# Reading an antibody interface on DnaJ

The starting design is an antibody Fv set against a helix-and-loop surface of the chaperone protein DnaJ from Planktothrix.

Target: MDEKYYKILDLKPGVSLEEVRQAYRHLALIWHPDRYPQDSPFQIEAEAKFKEISHAYETLKTHLSYPTSPAPPTFTTPQLPQFPLPHLPPLLQLSP

Starting design: VH: EVQLVQSGAEVKKPGASVKVSCKASGYTLTSGRIYWVRQAPGQGLEWIGEILISLDLTNFNEKFKSRATLTVDTSTSTAYLELSSLRSEDTAVYYCARTKNKSYWGQGTLVTVSS VL: DIQMTQSPSSLSASVGDRVTITCKASQNIRGYLAWFQQKPGKAPKGLIYSATRLESGVPSRFSGSGSGTDFTLTISSLQPEDFATYYCQQGYTLLWTFGQGTKVEIK

Numbering runs sequentially along each chain. Binder residues are marked VH or VL, and all others belong to the target. Structures and effects on binding are computed predictions, not measurements.

CDR-H2 lies against Arg25, Leu29, His32 and Phe50. CDR-H1 meets Asp34 and Arg35, while CDR-L3 hydrogen-bonds to Arg35 through its backbone. CDR-H3 and VL Tyr49 cover Pro37, VL Tyr32 rests on Tyr36 and Phe42, and VL Arg53 pairs with Asp39. Each design is compared with the baseline, the best so far.

## Around Tyr36 and Phe42

Problem: Describe the change in predicted affinity resulting from VL Tyr32→Leu and VL Arg53→Asn.

Solution: Predicted affinity rises, and this design becomes the baseline. In CDR-L1, leucine keeps tyrosine's packing on Tyr36 and Phe42, while VL Asn53 gives up the Asp39 salt bridge. A compact hydrophobic group may suit this aromatic patch, but neither mutation can be credited alone.

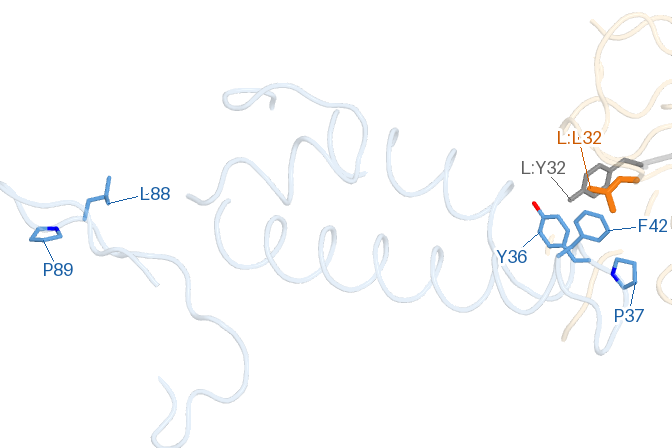
VL Tyr32→Leu near Tyr36, Pro37 and Phe42, with the old side chain gray, the new orange and target residues blue. Only one of the repeated predictions is pictured each time, with dashes for its possible hydrogen bonds; some don't hold up in repeat predictions, and the text doesn't count them.

Problem: Should I prioritize VH Gly32→Pro with VL Ser50→Ala?

Solution: No, predicted binding falls. Proline turns a glancing touch on Asp34 into packing, and alanine, like serine, only grazes Pro37. The contacts don't explain the decline, though proline might constrain CDR-H1.

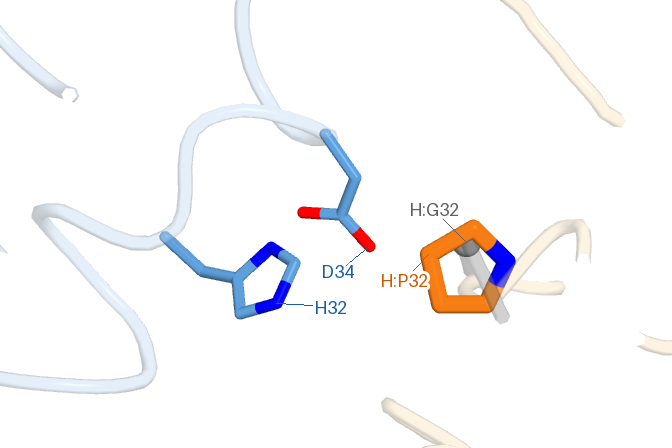
VH Gly32→Pro beside His32 and Asp34.

Problem: Is predicted binding preserved with VH Ile34→Leu and VL Leu32→Tyr?

Solution: No, it's reduced. Neither residue at VH 34 makes steady contact. The pose shifts, the tyrosine leaves Tyr36 and Phe42, and the baseline's salt bridge from VL Arg30 to Glu45 breaks. These losses may account for the drop.

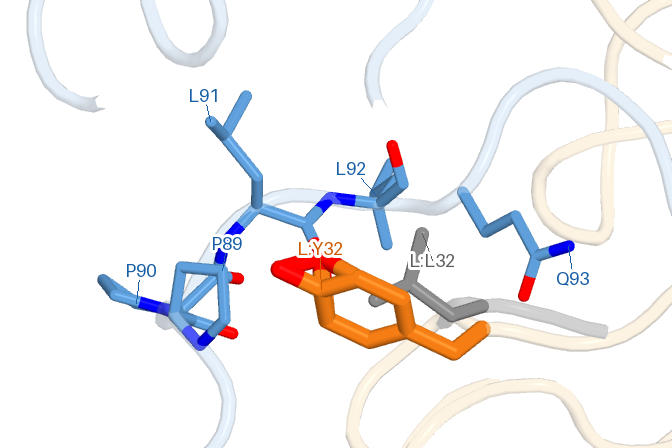
VL Leu32→Tyr near Pro89, Leu91 and Leu92.

## Leu29, Phe50 and Gln38

Problem: How does predicted affinity change with VH Gly32→Asp and VL Leu94→Phe?

Solution: It falls sharply. The pose moves, and phenylalanine trades leucine's packing on Leu29, Ile30 and Arg35 for a backbone hydrogen bond to Arg35. Lost hydrophobic contact is a plausible cause, as is placing another negative charge near Asp34.

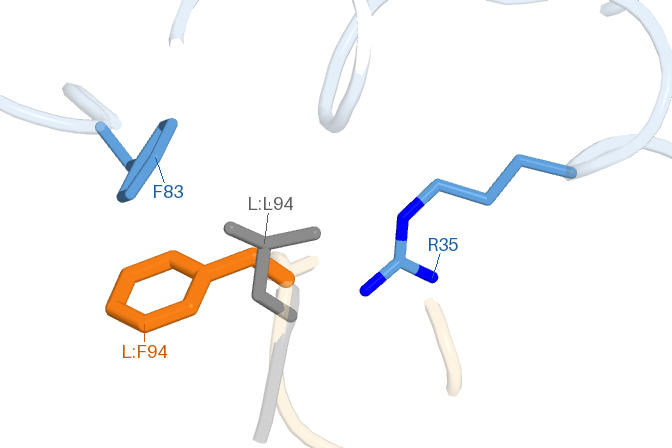
VL Leu94→Phe with Arg35 and Phe83.

Problem: Should I prioritize VH Leu55→Tyr with VL Leu32→Ile?

Solution: No, modelled binding is far weaker. Tyrosine extends leucine's Phe50 contact to Tyr24 and His32, and isoleucine keeps Tyr36 and Phe42. The decline is unexplained by these contacts: touching more need not mean fitting better.

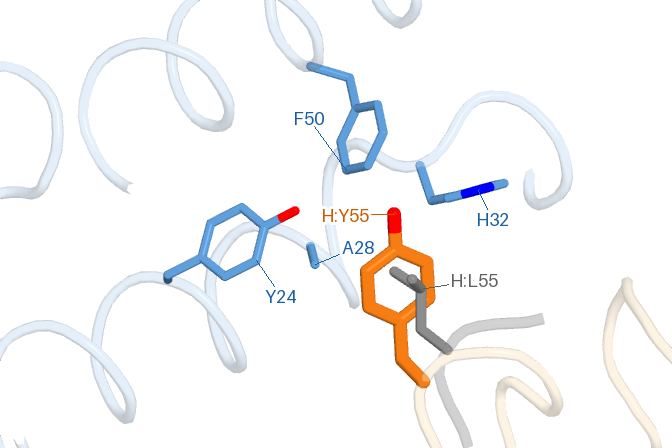
VH Leu55→Tyr among Tyr24, His32 and Phe50.

Problem: Is predicted binding preserved with VH Asn101→Phe and VL Tyr92→Arg?

Solution: No, it's greatly reduced. In CDR-H3, phenylalanine still packs on Pro37 and Gln38 but lacks asparagine's hydrogen bond to the Gln38 backbone. VL Arg92 retains its backbone bond to Arg35 while adding a like charge nearby. Either could be costly.

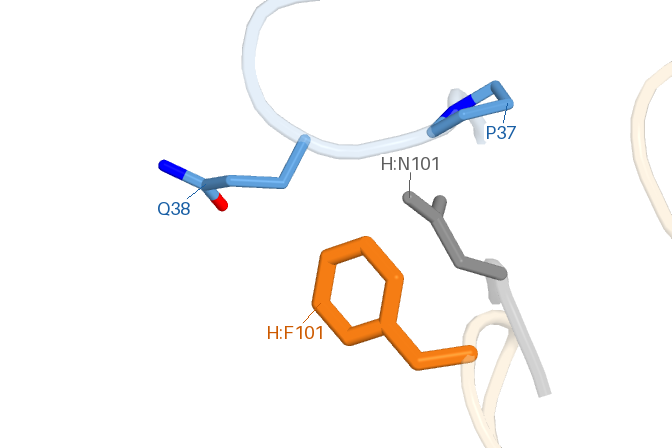
VH Asn101→Phe beside Pro37 and Gln38.

## Asp34, Arg35 and their flanks

Problem: Describe the predicted effect of VH Arg33→Ile and VL Leu32→Tyr.

Solution: Predicted affinity holds steady, and the baseline stays. Isoleucine packs on Asp34 and Arg35, shedding arginine's Asp34 salt bridge, its bond to the Leu29 backbone and its like charge beside Arg35. In the shifted pose, VH Glu50 pairs with Arg35, perhaps offsetting the tyrosine's loosened hold on the aromatic patch.

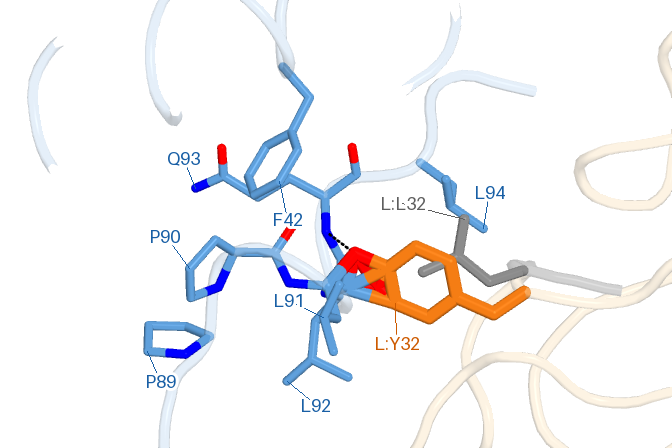
VL Leu32→Tyr near Phe42, Pro89 and Leu91.

Problem: Should I prioritize VH Leu52→Pro with VL Ser50→Arg?

Solution: No, predicted binding falls steeply. The complex cannot be modelled reliably, so the new contacts are unknown. Proline might distort CDR-H2 where leucine met His32, or arginine might crowd Pro37.

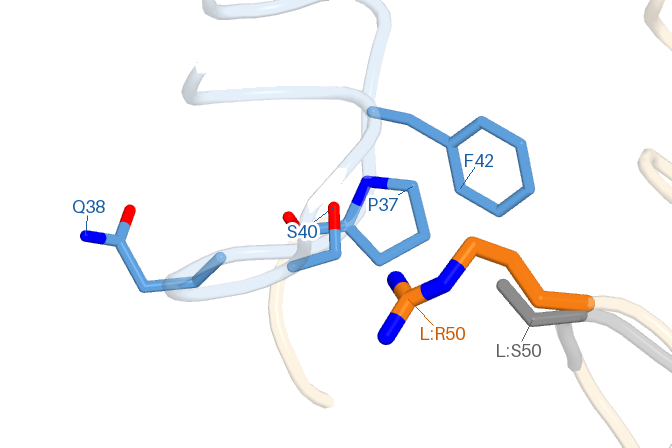
VL Ser50→Arg, overlaid on the baseline pose, near Pro37, Gln38 and Phe42.

Problem: Is predicted binding preserved with VH Arg33→Asp and VH Leu57→Ile?

Solution: Yes, essentially, though the baseline is unchanged. Isoleucine keeps leucine's packing on Arg25 and Leu29, while aspartate only brushes Asp34 and Arg35. The pose shifts and VH Glu50 again pairs with Arg35, possibly compensating for arginine's lost bonds.

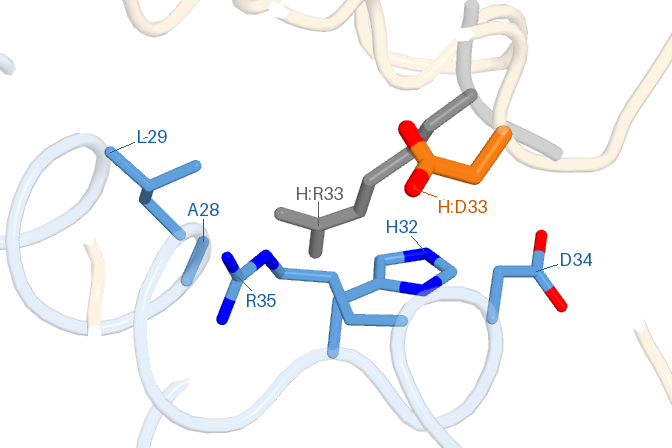
VH Arg33→Asp near Leu29, Asp34 and Arg35.

Problem: How does predicted affinity respond to VH Arg33→Ser and VH Leu57→Ile?

Solution: It falls. Isoleucine packs as before, so the difference from the preceding design points to VH 33. Serine makes no steady contact and VH Glu50 gains no salt bridge, suggesting that arginine's bonds go insufficiently replaced.

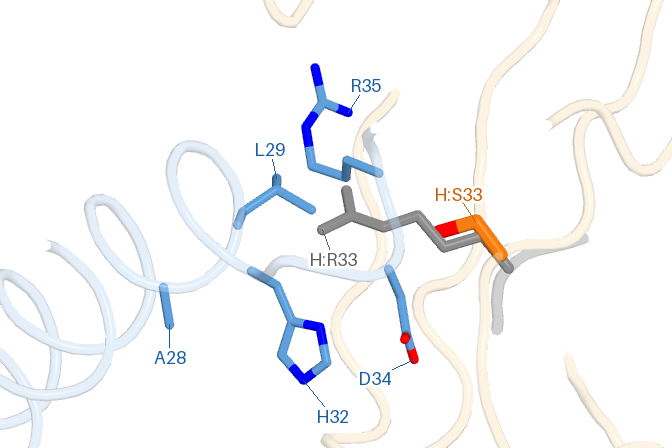
VH Arg33→Ser near Leu29, Asp34 and Arg35.

Problem: Should I prioritize VL Leu32→Tyr with VL Gly91→Gln?

Solution: No, expected binding is much weaker. Tyrosine keeps Tyr36 and Phe42 and adds Pro89, but glutamine loses glycine's backbone bond to Arg35. VH Arg33 also releases Leu29 and Asp34, although VH Glu50 pairs with Arg35. CDR-L3 may have little room for a side chain here.

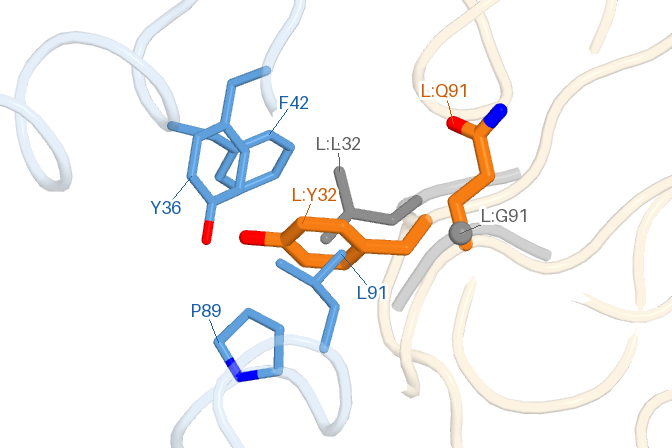
VL Leu32→Tyr and VL Gly91→Gln with Tyr36, Phe42 and Pro89.

## Polar contacts at Gln38, Arg35 and Glu45

Problem: Is predicted binding preserved with VH Asn101→Asp and VL Thr93→Tyr?

Solution: No, it's reduced. Aspartate keeps the Gln38 bond but loses Pro37. As the pose shifts, tyrosine exchanges threonine's backbone bond to Arg35 for packing on Pro89, possibly a poor trade.

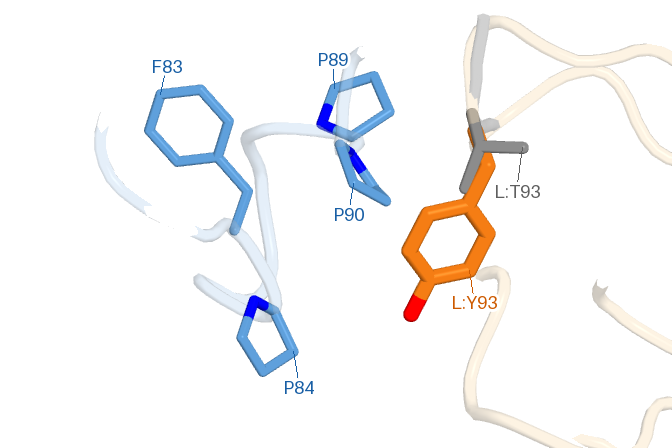
VL Thr93→Tyr near Phe83, Pro84 and Pro89.

Problem: Describe the predicted effect of VH Asn59→Leu and VL Thr93→Asp.

Solution: Predicted affinity drops sharply. Despite being hydrophobic, leucine loses asparagine's contact with Leu29. Aspartate loses the backbone bond to Arg35, and VL Arg30 parts from Glu45. The combined losses probably explain the result.

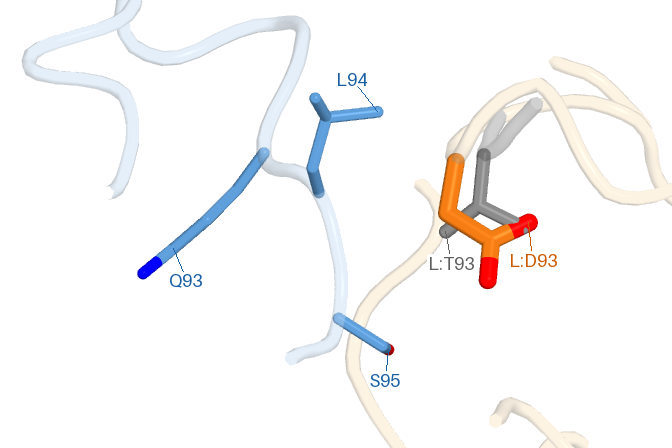
VL Thr93→Asp near the target's Gln93, Leu94 and Ser95.

Problem: Should I prioritize VH Ser54→Leu with VL Arg30→Met?

Solution: No, predicted binding falls a long way. Leucine loses serine's light touch on His32. Uncharged methionine cannot form the Glu45 salt bridge and only skims Phe42, where arginine packed. Both positions may prefer polar groups.

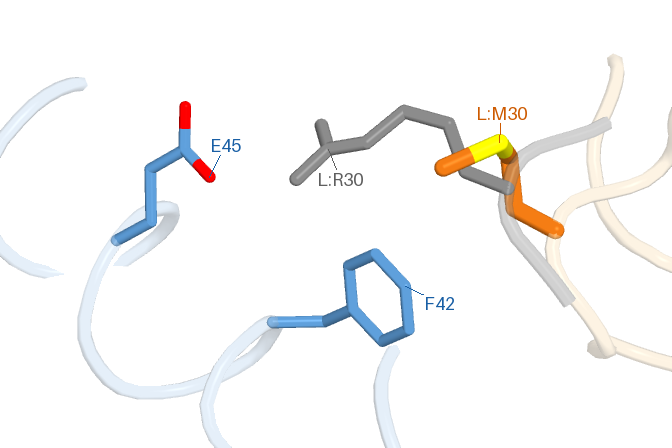
VL Arg30→Met beside Phe42 and Glu45.

Problem: Is predicted binding preserved with VH Asn101→Tyr and VL Arg30→Lys?

Solution: No, it's reduced. Tyrosine keeps asparagine's contacts and adds a bond to the Tyr36 backbone. However, the pose shifts, lysine holds neither Phe42 nor Glu45, and VL Leu32 leaves its patch. Positive charge alone seems insufficient at VL 30.

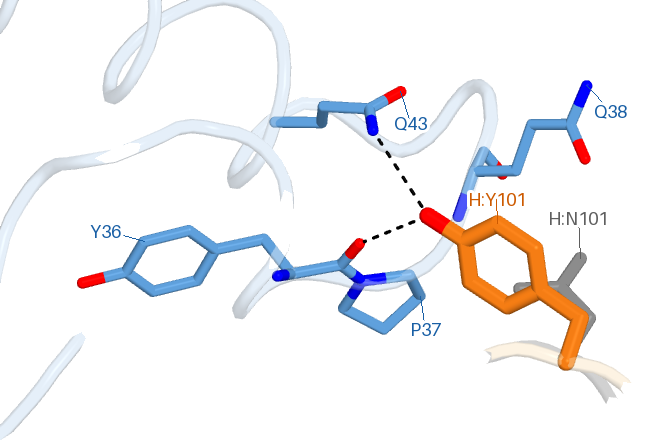
VH Asn101→Tyr near Tyr36, Pro37 and Gln38.

## From His32 to Arg35

Problem: How does predicted affinity change with VH Leu52→Tyr and VH Leu55→Trp?

Solution: It falls steeply. Tyrosine spreads from His32 to Leu29, Asp34 and Arg35, and tryptophan keeps Phe50 while hydrogen-bonding to His32. VH Arg33 loses its Leu29 bond and Asp34 salt bridge, though VH Lys100 pairs with Asp34 instead. The two rings may crowd this surface.

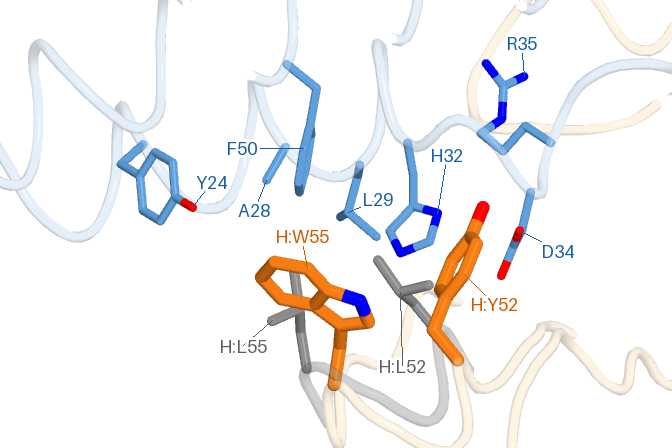
VH Leu52→Tyr and VH Leu55→Trp around Leu29, His32 and Phe50.

Problem: Should I prioritize VL Gly91→Gln with VL Leu94→Arg?

Solution: No, modelled binding weakens. The pose shifts, and glutamine again loses the backbone bond to Arg35. Arginine abandons Leu29 and Ile30 and only grazes Arg35, consistent with a charge being ill suited to that hydrophobic spot.

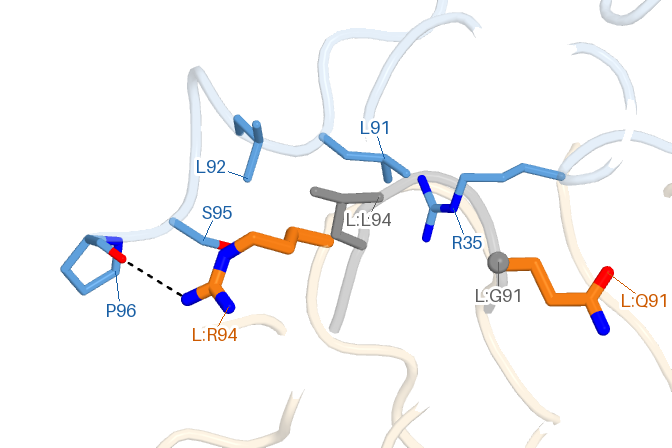
VL Leu94→Arg and VL Gly91→Gln with Arg35, Leu91 and Leu92.

Problem: Is predicted binding preserved with VH Arg33→Leu and VL Trp96→Tyr?

Solution: It is preserved and improved, making this the new baseline. Leucine gives up arginine's bonds, only brushing Asp34 and Arg35, while tyrosine packs on Arg35 where tryptophan had no steady contact. VL Tyr92 and VL Thr93 lose their backbone bonds to Arg35, but VH Glu50 pairs with it, VH Gly32 bonds to Asp34 and VH Ser54 to His32. Arg35 may prefer these surroundings, though neither mutation is tested alone.

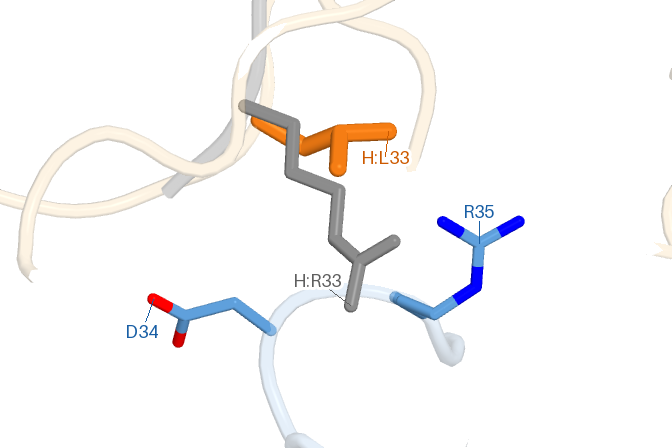
VH Arg33→Leu beside Asp34 and Arg35.

## What this target wants

The best design carries VH Arg33→Leu, VL Tyr32→Leu, VL Arg53→Asn and VL Trp96→Tyr. Its predicted binding is far better than the start's, with moderate confidence in the interface.

Final design: VH: EVQLVQSGAEVKKPGASVKVSCKASGYTLTSGLIYWVRQAPGQGLEWIGEILISLDLTNFNEKFKSRATLTVDTSTSTAYLELSSLRSEDTAVYYCARTKNKSYWGQGTLVTVSS VL: DIQMTQSPSSLSASVGDRVTITCKASQNIRGLLAWFQQKPGKAPKGLIYSATNLESGVPSRFSGSGSGTDFTLTISSLQPEDFATYYCQQGYTLLYTFGQGTKVEIK

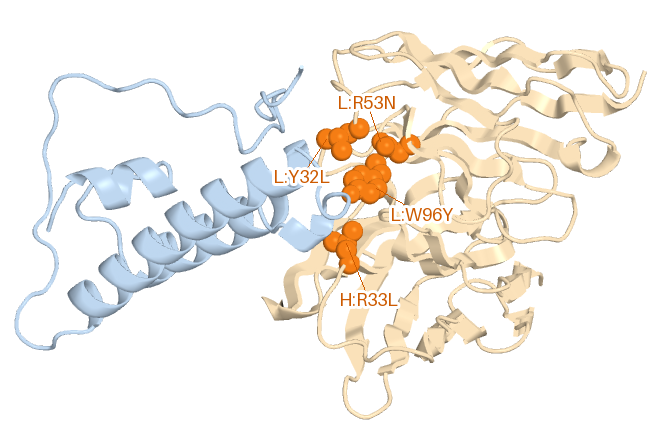
The final complex, target pale blue and binder pale orange, with mutated side chains as orange spheres.

The predictions favor leucine-sized hydrophobic groups at VH 52 and 55 against His32 and Phe50, VH 57 against Arg25 and Leu29, VL 94 against Leu29 and Ile30, and VL 32 against Tyr36 and Phe42. Around Arg35, they favor an acid at VH 50, tyrosine at VL 96 and leucine at VH 33.

They also favor keeping VH Ser54 for His32, VH Asn59 for Leu29, VH Asn101 for the Gln38 backbone, and VL Arg30, which finally contacts the target's Leu94. Glycine appears to suit VH 32 and VL 91.

Since mutations come in pairs, the cautions are inferences: avoid large aromatics at VH 52 and 55, prolines in CDR-H1 and CDR-H2, and bulky or charged replacements at VL 91 through 94.